# Fitting a nanobody to a DUF86 domain-containing protein

The site on this DUF86 domain-containing protein mixes two kinds of chemistry. Its helices expose leucine, isoleucine and methionine among charged side chains, and an adjoining loop offers hydrogen-bonding groups. A binder has to cover the nonpolar surface while leaving nearby charges a partner or access to water.

Target sequence: MSEITDRDYLDHIREAVRRTVSYTEQMTYEEFLEDIKTQDAVVRNIEIIGEAIKNLSEELRNRYSEIQWKSMAGMRDKLIHHYFGVNFSIVWKVAKEELPEIIKLIEKIAEIEKKTG

Starting nanobody (VHH): EVQLVESGGGVVQPGGSLRLSCAASGFTSNRSLMYWYRQAAGIERELIASISSKGAARYVDSVKGRFTISRDNSENTMYLQMNSLRAEDTGLYYCARVELPSNPGGRSPYSVYEYWGQGTLVTVSS

The predicted pose of the binder on its target:
Amino acid sequence: MSEITDRDYLDHIREAVRRTVSYTEQMTYEEFLEDIKTQDAVVRNIEIIGEAIKNLSEELRNRYSEIQWKSMAGMRDKLIHHYFGVNFSIVWKVAKEELPEIIKLIEKIAEIEKKTG
Amino acid sequence: EVQLVESGGGVVQPGGSLRLSCAASGFTSNRSLMYWYRQAAGIERELIASISSKGAARYVDSVKGRFTISRDNSENTMYLQMNSLRAEDTGLYYCARVELPSNPGGRSPYSVYEYWGQGTLVTVSS
């Protein structure tokens, strides 16, 4: 009965990005490298974002096919080096450079989907 | 220099039709989302229709069945065919575009830019 909708997944993405920006806003990269709790929280939120994108309907993804959905869904894969574990320089770049741009796009799509049928 | 220019507004009687155009110039990509917004006096701008680069169109309930959005990527032009116009359709109609670069050239691959036209006035009056 209670089925998670595209709108719910878009909201999950929005909240996870908001949290990540908030966690890193007053922090330098050097501080981030020493803050294991923040590192874990940011990685978790990037995983939440990727999972939510994977669960967006094919219909929605086809409607906005100009967006690179597969690349966004695979953000966590960019963070992992099979030999050395998590690459925190890439985590930092995603958090500070990529997510702020992704949220602009997600907010626009969310507005369109909410206001139209 | 990038630019969006709306045209086609005017005065029309209730039940009449107008076709709005939004000419885009200076854009190097056709990976874009385009929209029409309208603003009545004293009211915030409201989204009325959107169209993706592949032509997927969406409408708010108040205009469904009366308005048709379309785009011609070869001419970089978006259209809004407005039929069965009503007094409540009166307002300033804005074209908007979100540009999604194919090759960001060292920027984030998700960088987007939003552009707006200056609007074209539609007046529906008896």

All structures and binding outcomes here come from computational prediction rather than measurement. Residues are numbered sequentially along each chain, not by an antibody scheme. Each step makes substitutions in the template, the best binder so far, either in its binding loops (CDR1 to CDR3) or in the supporting framework.

## CDR3 and the target's helices

Step 1. Is the S32H+L100D+Y110W version a better binder than the starting template?

Result: No, it is predicted to be far poorer, with no reliable placement on the target. In the template, CDR3's L100 rests against target E66 and L105, Y110 covers target M72, E98 and I102, and CDR1's S32 only grazes target E66. An aspartate near that glutamate could be repelled, and tryptophan may be too large, but neither effect is isolated.

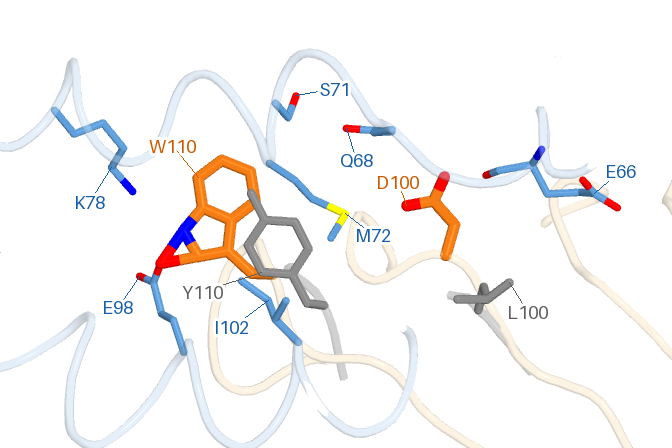
Binder Y110W and L100D near target E66, M72 and I102, with old side chains gray, new ones orange and target residues blue. Here and below, any dashes link polar atoms that lie close in one sampled model; a bond that most other predictions lack is treated as absent in the text.

Step 2. Does Y35E+A56K+Y110R damage binding to the target?

Result: It does; predicted binding suffers badly, and the new contacts are uncertain. The binder gives up CDR1's Y35 ring, which lies on target K108 and I112, and the Y110 ring, whose hydroxyl bonds to target S71. Charged replacements may cover these patches poorly, while lysine at CDR2 position 56 could repel target R63.

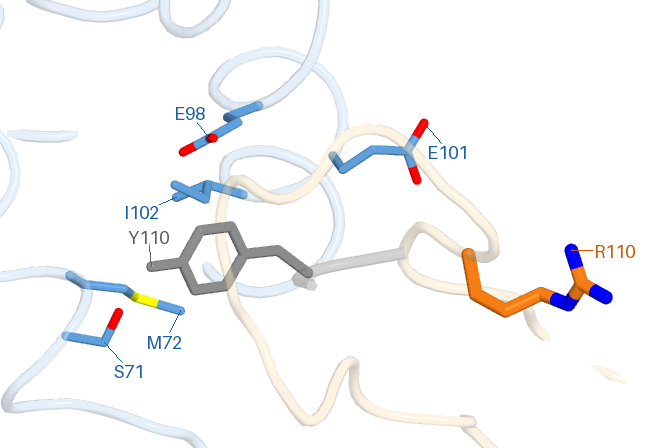
Binder Y110R, overlaid on the template's pose, near target S71, M72, E98 and I102.

## CDR2 and the surface around target R63

Step 3. Is R31H+R58H+L100I a gain or a loss for binding?

Result: Seemingly a large loss, as the prediction finds no convincing complex. In the template, CDR1's R31 hydrogen-bonds to the backbone of target E66, while CDR2's R58 forms a salt bridge with target E113 and a hydrogen bond with target T116. Histidines may lack the reach for these contacts, and isoleucine's different branching at position 100 could also matter.

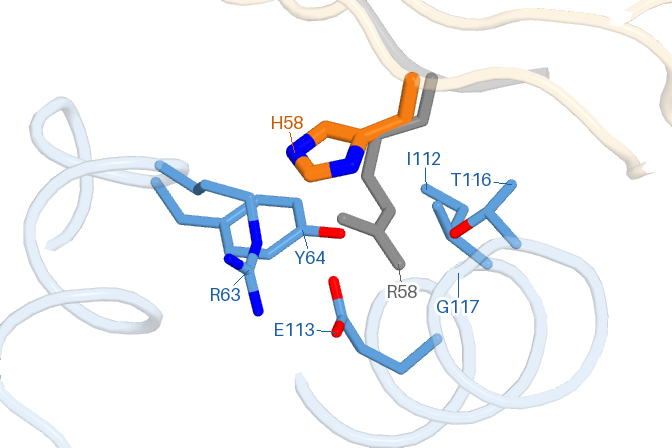
Binder R58H among target R63, Y64, E113 and T116.

Step 4. Does S53R+R58Q+Y110F leave the target bound more firmly than the template does?

Result: Yes, more firmly in the model, and this variant becomes the template. Binder Q58 trades the salt bridge for hydrogen bonds to target Y64 and E113, keeping the one to T116. It also removes a positive charge beside target R63, which plausibly relieves repulsion.

Binder R53, in CDR2, lies against target E66 and makes a backbone hydrogen bond with it. Binder F110 loses the hydrogen bond to target S71 but still covers S71, M72 and I102. The gain belongs to the substitutions as a set.

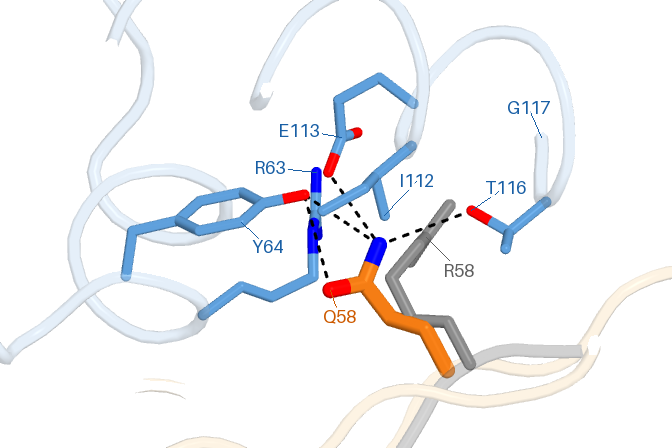
Binder R58Q beside target R63, Y64, E113 and T116.

Step 5. Is K54G+Q58W+V112I predicted to be the better binder here?

Result: No, it is predicted to be much worse, and its position is unresolved. Tryptophan cannot reproduce the amide hydrogen bonds of binder Q58 and may crowd target R63 and T116. Glycine at 54, near target S65, could also loosen CDR2, while isoleucine at 112 adds bulk where CDR3 meets target L105.

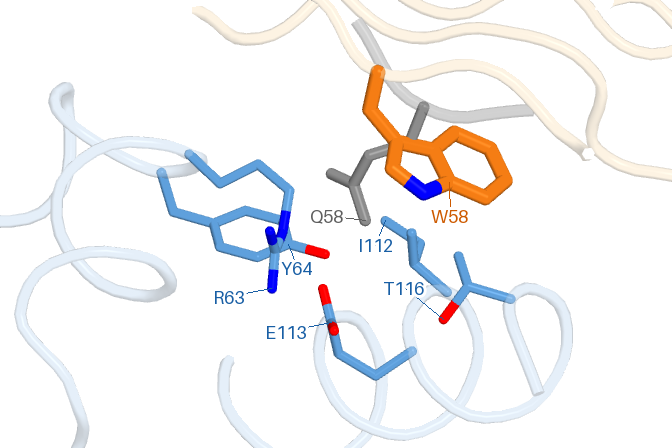
Binder Q58W with target R63, Y64, I112 and T116.

## The binding loops along target Y64 to I112

Step 6. Does L33Y+S52H+F110K affect how the binder binds?

Result: It seems to: computed binding weakens sharply, leaving no trustworthy arrangement. In the template, CDR1's L33 sits on target Y64 and E66, and CDR2's S52 brushes the same loop. Larger rings may not fit there, and lysine at 110 probably suits target M72 and I102 less well than phenylalanine does.

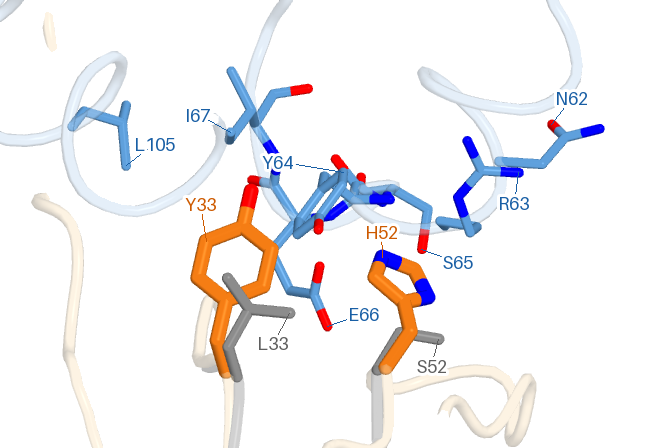
Binder L33Y and S52H, overlaid on the template's pose, beside target R63, Y64, S65 and E66.

Step 7. Is the S50W+R53H+S111N version a better binder than the template?

Result: No, it is expected to be far poorer, and it cannot be placed with confidence. Binder S50 in CDR2 and S111 in CDR3 only skim target I112 and E101, respectively. Light contact need not mean spare room, so tryptophan may clash. Replacing binder R53 could also disturb the contact with target E66.

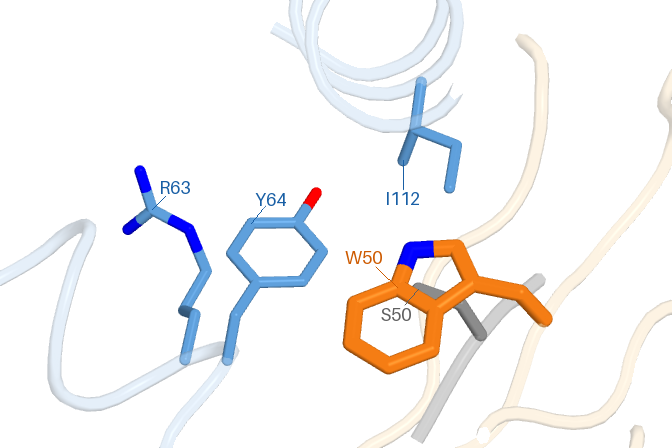
Binder S50W near target R63, Y64 and I112.

Step 8. Does Y35I damage binding to the target?

Result: It doesn't; predicted binding improves greatly, and I35 joins the template. The tyrosine touches target K108 and I112, whereas isoleucine touches only K108. Elsewhere, binder Q58 gains a hydrogen bond to target R63, binder V98 meets target K108, and binder F110 reaches target E98. This substitution alone earns the credit, perhaps because a smaller nonpolar side chain lets the surrounding loops settle closer.

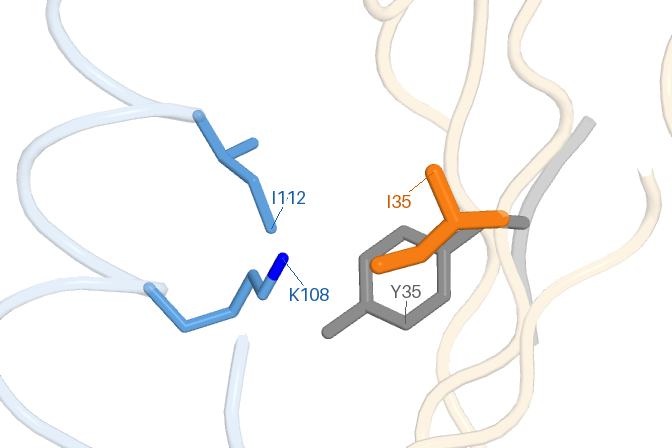
Binder Y35I next to target K108 and I112.

Step 9. Is S52K a gain or a loss for binding?

Result: Seemingly a heavy loss, with no dependable complex predicted. Binder S52 lies at the edge of contact with target R63, S65 and E66. Although that glutamate might seem to invite a lysine, the long side chain may lack room or be repelled by the arginine.

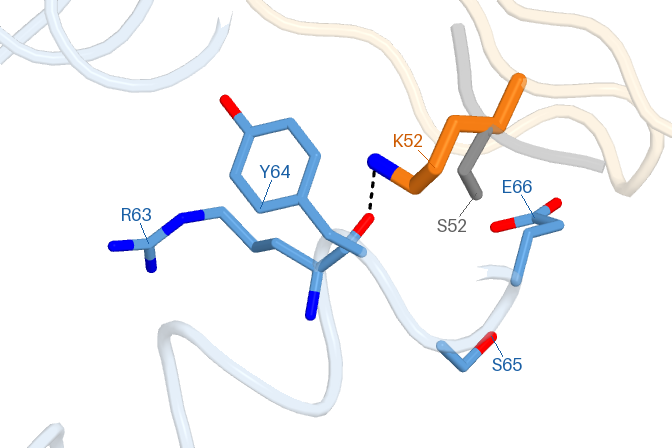
Binder S52K alongside target R63, Y64, S65 and E66.

## Binder position 58 and the surrounding loops

Step 10. Does R53S+Q58R+S111G leave the target bound more firmly?

Result: No, less firmly, according to the prediction. Binder R58 restores the salt bridge to target E113, but it again sits near the like charge of target R63 and lacks glutamine's hydrogen bonds to R63 and Y64. Binder S53 keeps the backbone bond to target E66 without the packing, and G111, like the serine before it, hardly meets target E101. The salt bridge apparently does not repay the combined costs.

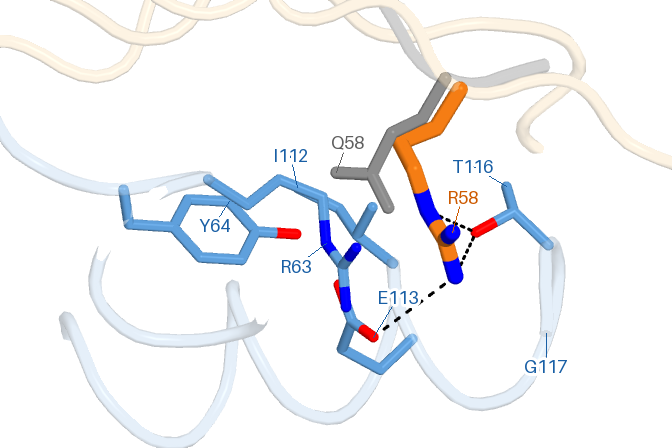
Binder Q58R among target R63, Y64, E113 and T116.

Step 11. Is Q58R+V98D+F110Y predicted to be the better binder?

Result: No, it is predicted to be far worse, and it docks differently. Binder R58 now pairs with target D40, binder D98 hydrogen-bonds to target S89, and binder Y110 lies on target W92, K93 and K96. These contacts look reasonable individually and do not explain why the original site is abandoned.

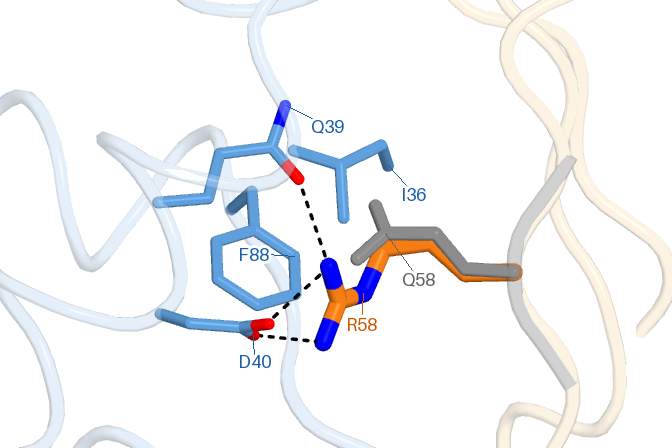
Binder Q58R near target I36, Q39, D40 and F88, with the old binder overlaid on the new pose.

Step 12. Does R31P+I35Y+Q58R affect binding?

Result: It seems to: modelled binding weakens greatly, and no clear docking emerges. The variant undoes the favorable substitution of step 8 and restores the arginine that earlier designs hold near target R63. Proline also removes the binder's R31 side chain, which lies along target E66 and Q68, and may distort CDR1.

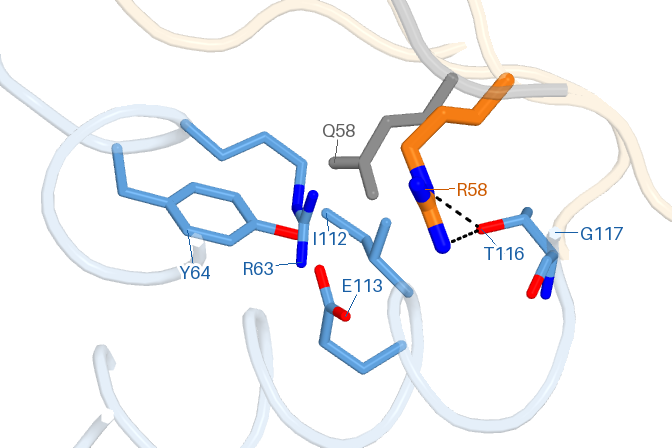
Binder Q58R with target R63, I112, E113 and T116.

## The target loop and the helix bearing L105 and K108

Step 13. Is the S52W+Y59E+E114Y version a better binder than the template?

Result: No, it is computed to be much poorer. Binder W52 reaches target Y64, E66 and I67, but binder L33, R53 and K54 each lose a contact with that loop, suggesting that the ring displaces its neighbors. In CDR3, Y114 bonds to the backbone of target K104 but forfeits the salt bridge to target K108. Binder position 59 stays peripheral.

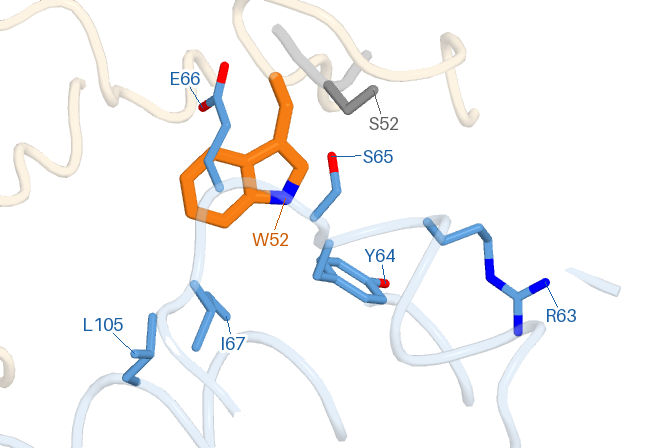
Binder S52W against target Y64, S65, E66 and I67.

Step 14. Does V98L+G105S+V112A damage binding to the target?

Result: It doesn't; predicted binding improves, and these CDR3 substitutions enter the template. Binder A112 still rests on target L105, though valine's backbone bond to target E101 is gone. Binder L98 touches target K108 more lightly than valine does, and binder position 105 has no lasting contact before or after.

The new contacts appear in CDR2, where S52 hydrogen-bonds to target S65 and the backbone of target N62, and R53 meets target S65. Others lapse, including binder I35 against target K108 and the bond from binder Q58 to target R63. The binder may be settling slightly differently, though no single substitution can be credited.

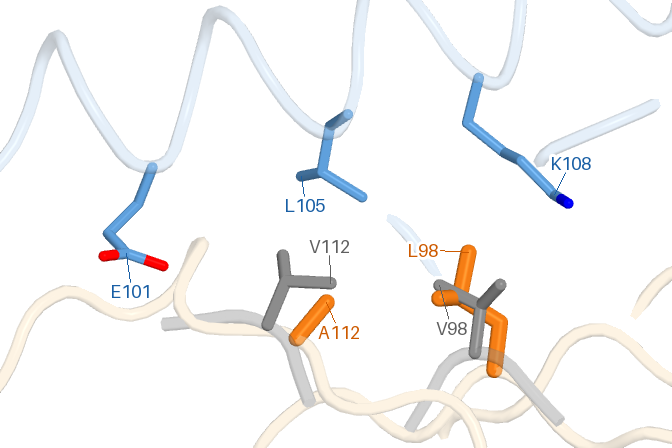
Binder V112A and V98L near target E101, L105 and K108.

Step 15. Is R31N+A56G+L98F a gain or a loss for binding?

Result: Seemingly a loss, in the model. Binder F98 packs against target L105 and K108, but binder G56 loses touch with target R63. Binder N31 keeps the bond to the backbone of target E66 without reaching Q68. The hydrogen bonds from binder S52 also disappear, so added helix contact may come at the expense of the target loop.

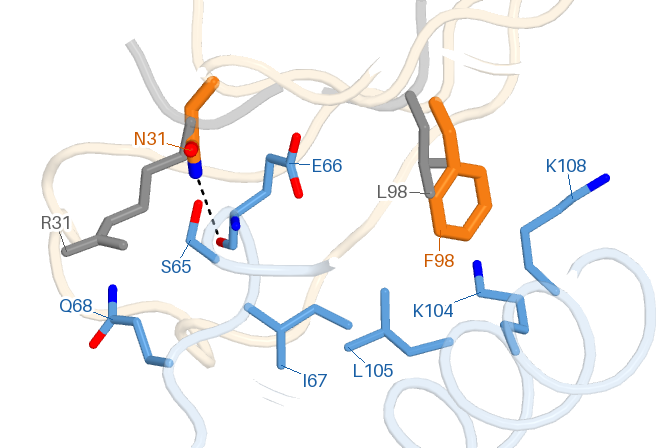
Binder R31N and L98F with target E66, Q68, L105 and K108.

Step 16. Does S32N leave the target bound more firmly?

Result: No, it is predicted to be held about as firmly, so the template stays. Either side chain only grazes target E66, consistent with a peripheral position. Binder L100 loses contact with target I67 at no evident cost.

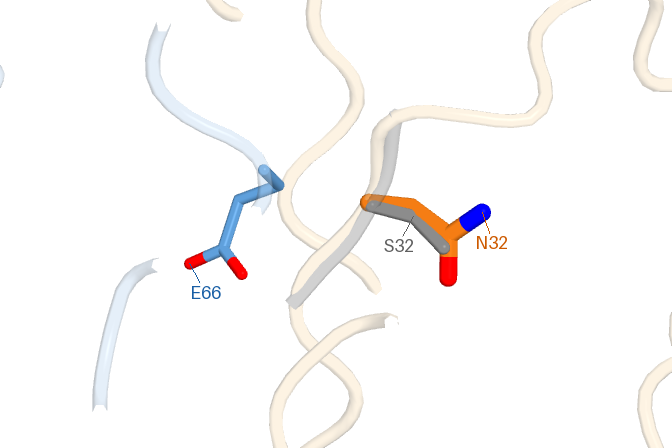
Binder S32N near target E66.

## The whole interface

The best design comes from step 14 and carries Y35I+S53R+R58Q+V98L+G105S+Y110F+V112A. It is predicted to bind far better than the starting nanobody, with a confidently modelled interface.

Final sequence: EVQLVESGGGVVQPGGSLRLSCAASGFTSNRSLMIWYRQAAGIERELIASISRKGAAQYVDSVKGRFTISRDNSENTMYLQMNSLRAEDTGLYYCARLELPSNPSGRSPFSAYEYWGQGTLVTVSS

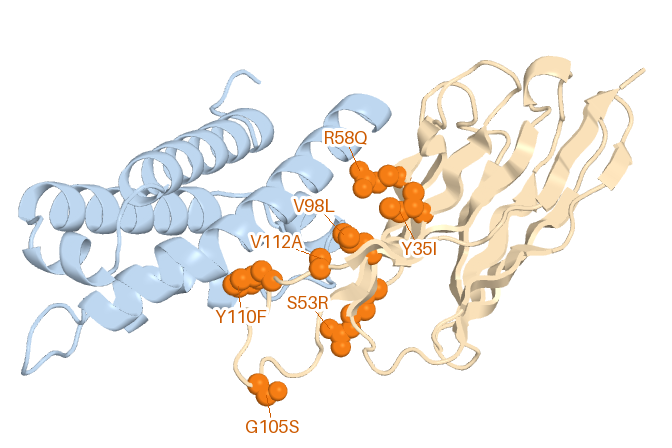
The final complex, with the target pale blue, the binder pale orange and side chains that differ from the start as orange spheres.

Along the target's Y64 to Q68 loop, the predictions favor close packing and hydrogen bonds from binder R31, L33, S52, R53 and K54. Position 52 appears to need a small polar side chain. At binder position 58, they favor designs with neutral glutamine, which bonds to target Y64 and T116 without placing a positive charge beside target R63.

On the helices, they favor nonpolar side chains of suitable size: binder F110 over target M72 and I102, binder L100 and A112 on target L105, and framework L47 on target I112. Isoleucine in place of tyrosine at binder position 35 is the clearest individual gain. Target K108 keeps polar partners in binder Y37 and E114.

The predictions argue against lysine at binder position 52. Less certainly, because these changes come in combinations, they also disfavor bulky rings at 50, 52 and 58 and charges at 35, 98, 100 and 110. Overall, they favor side chains that let neighboring contacts form over those that simply touch more of the target.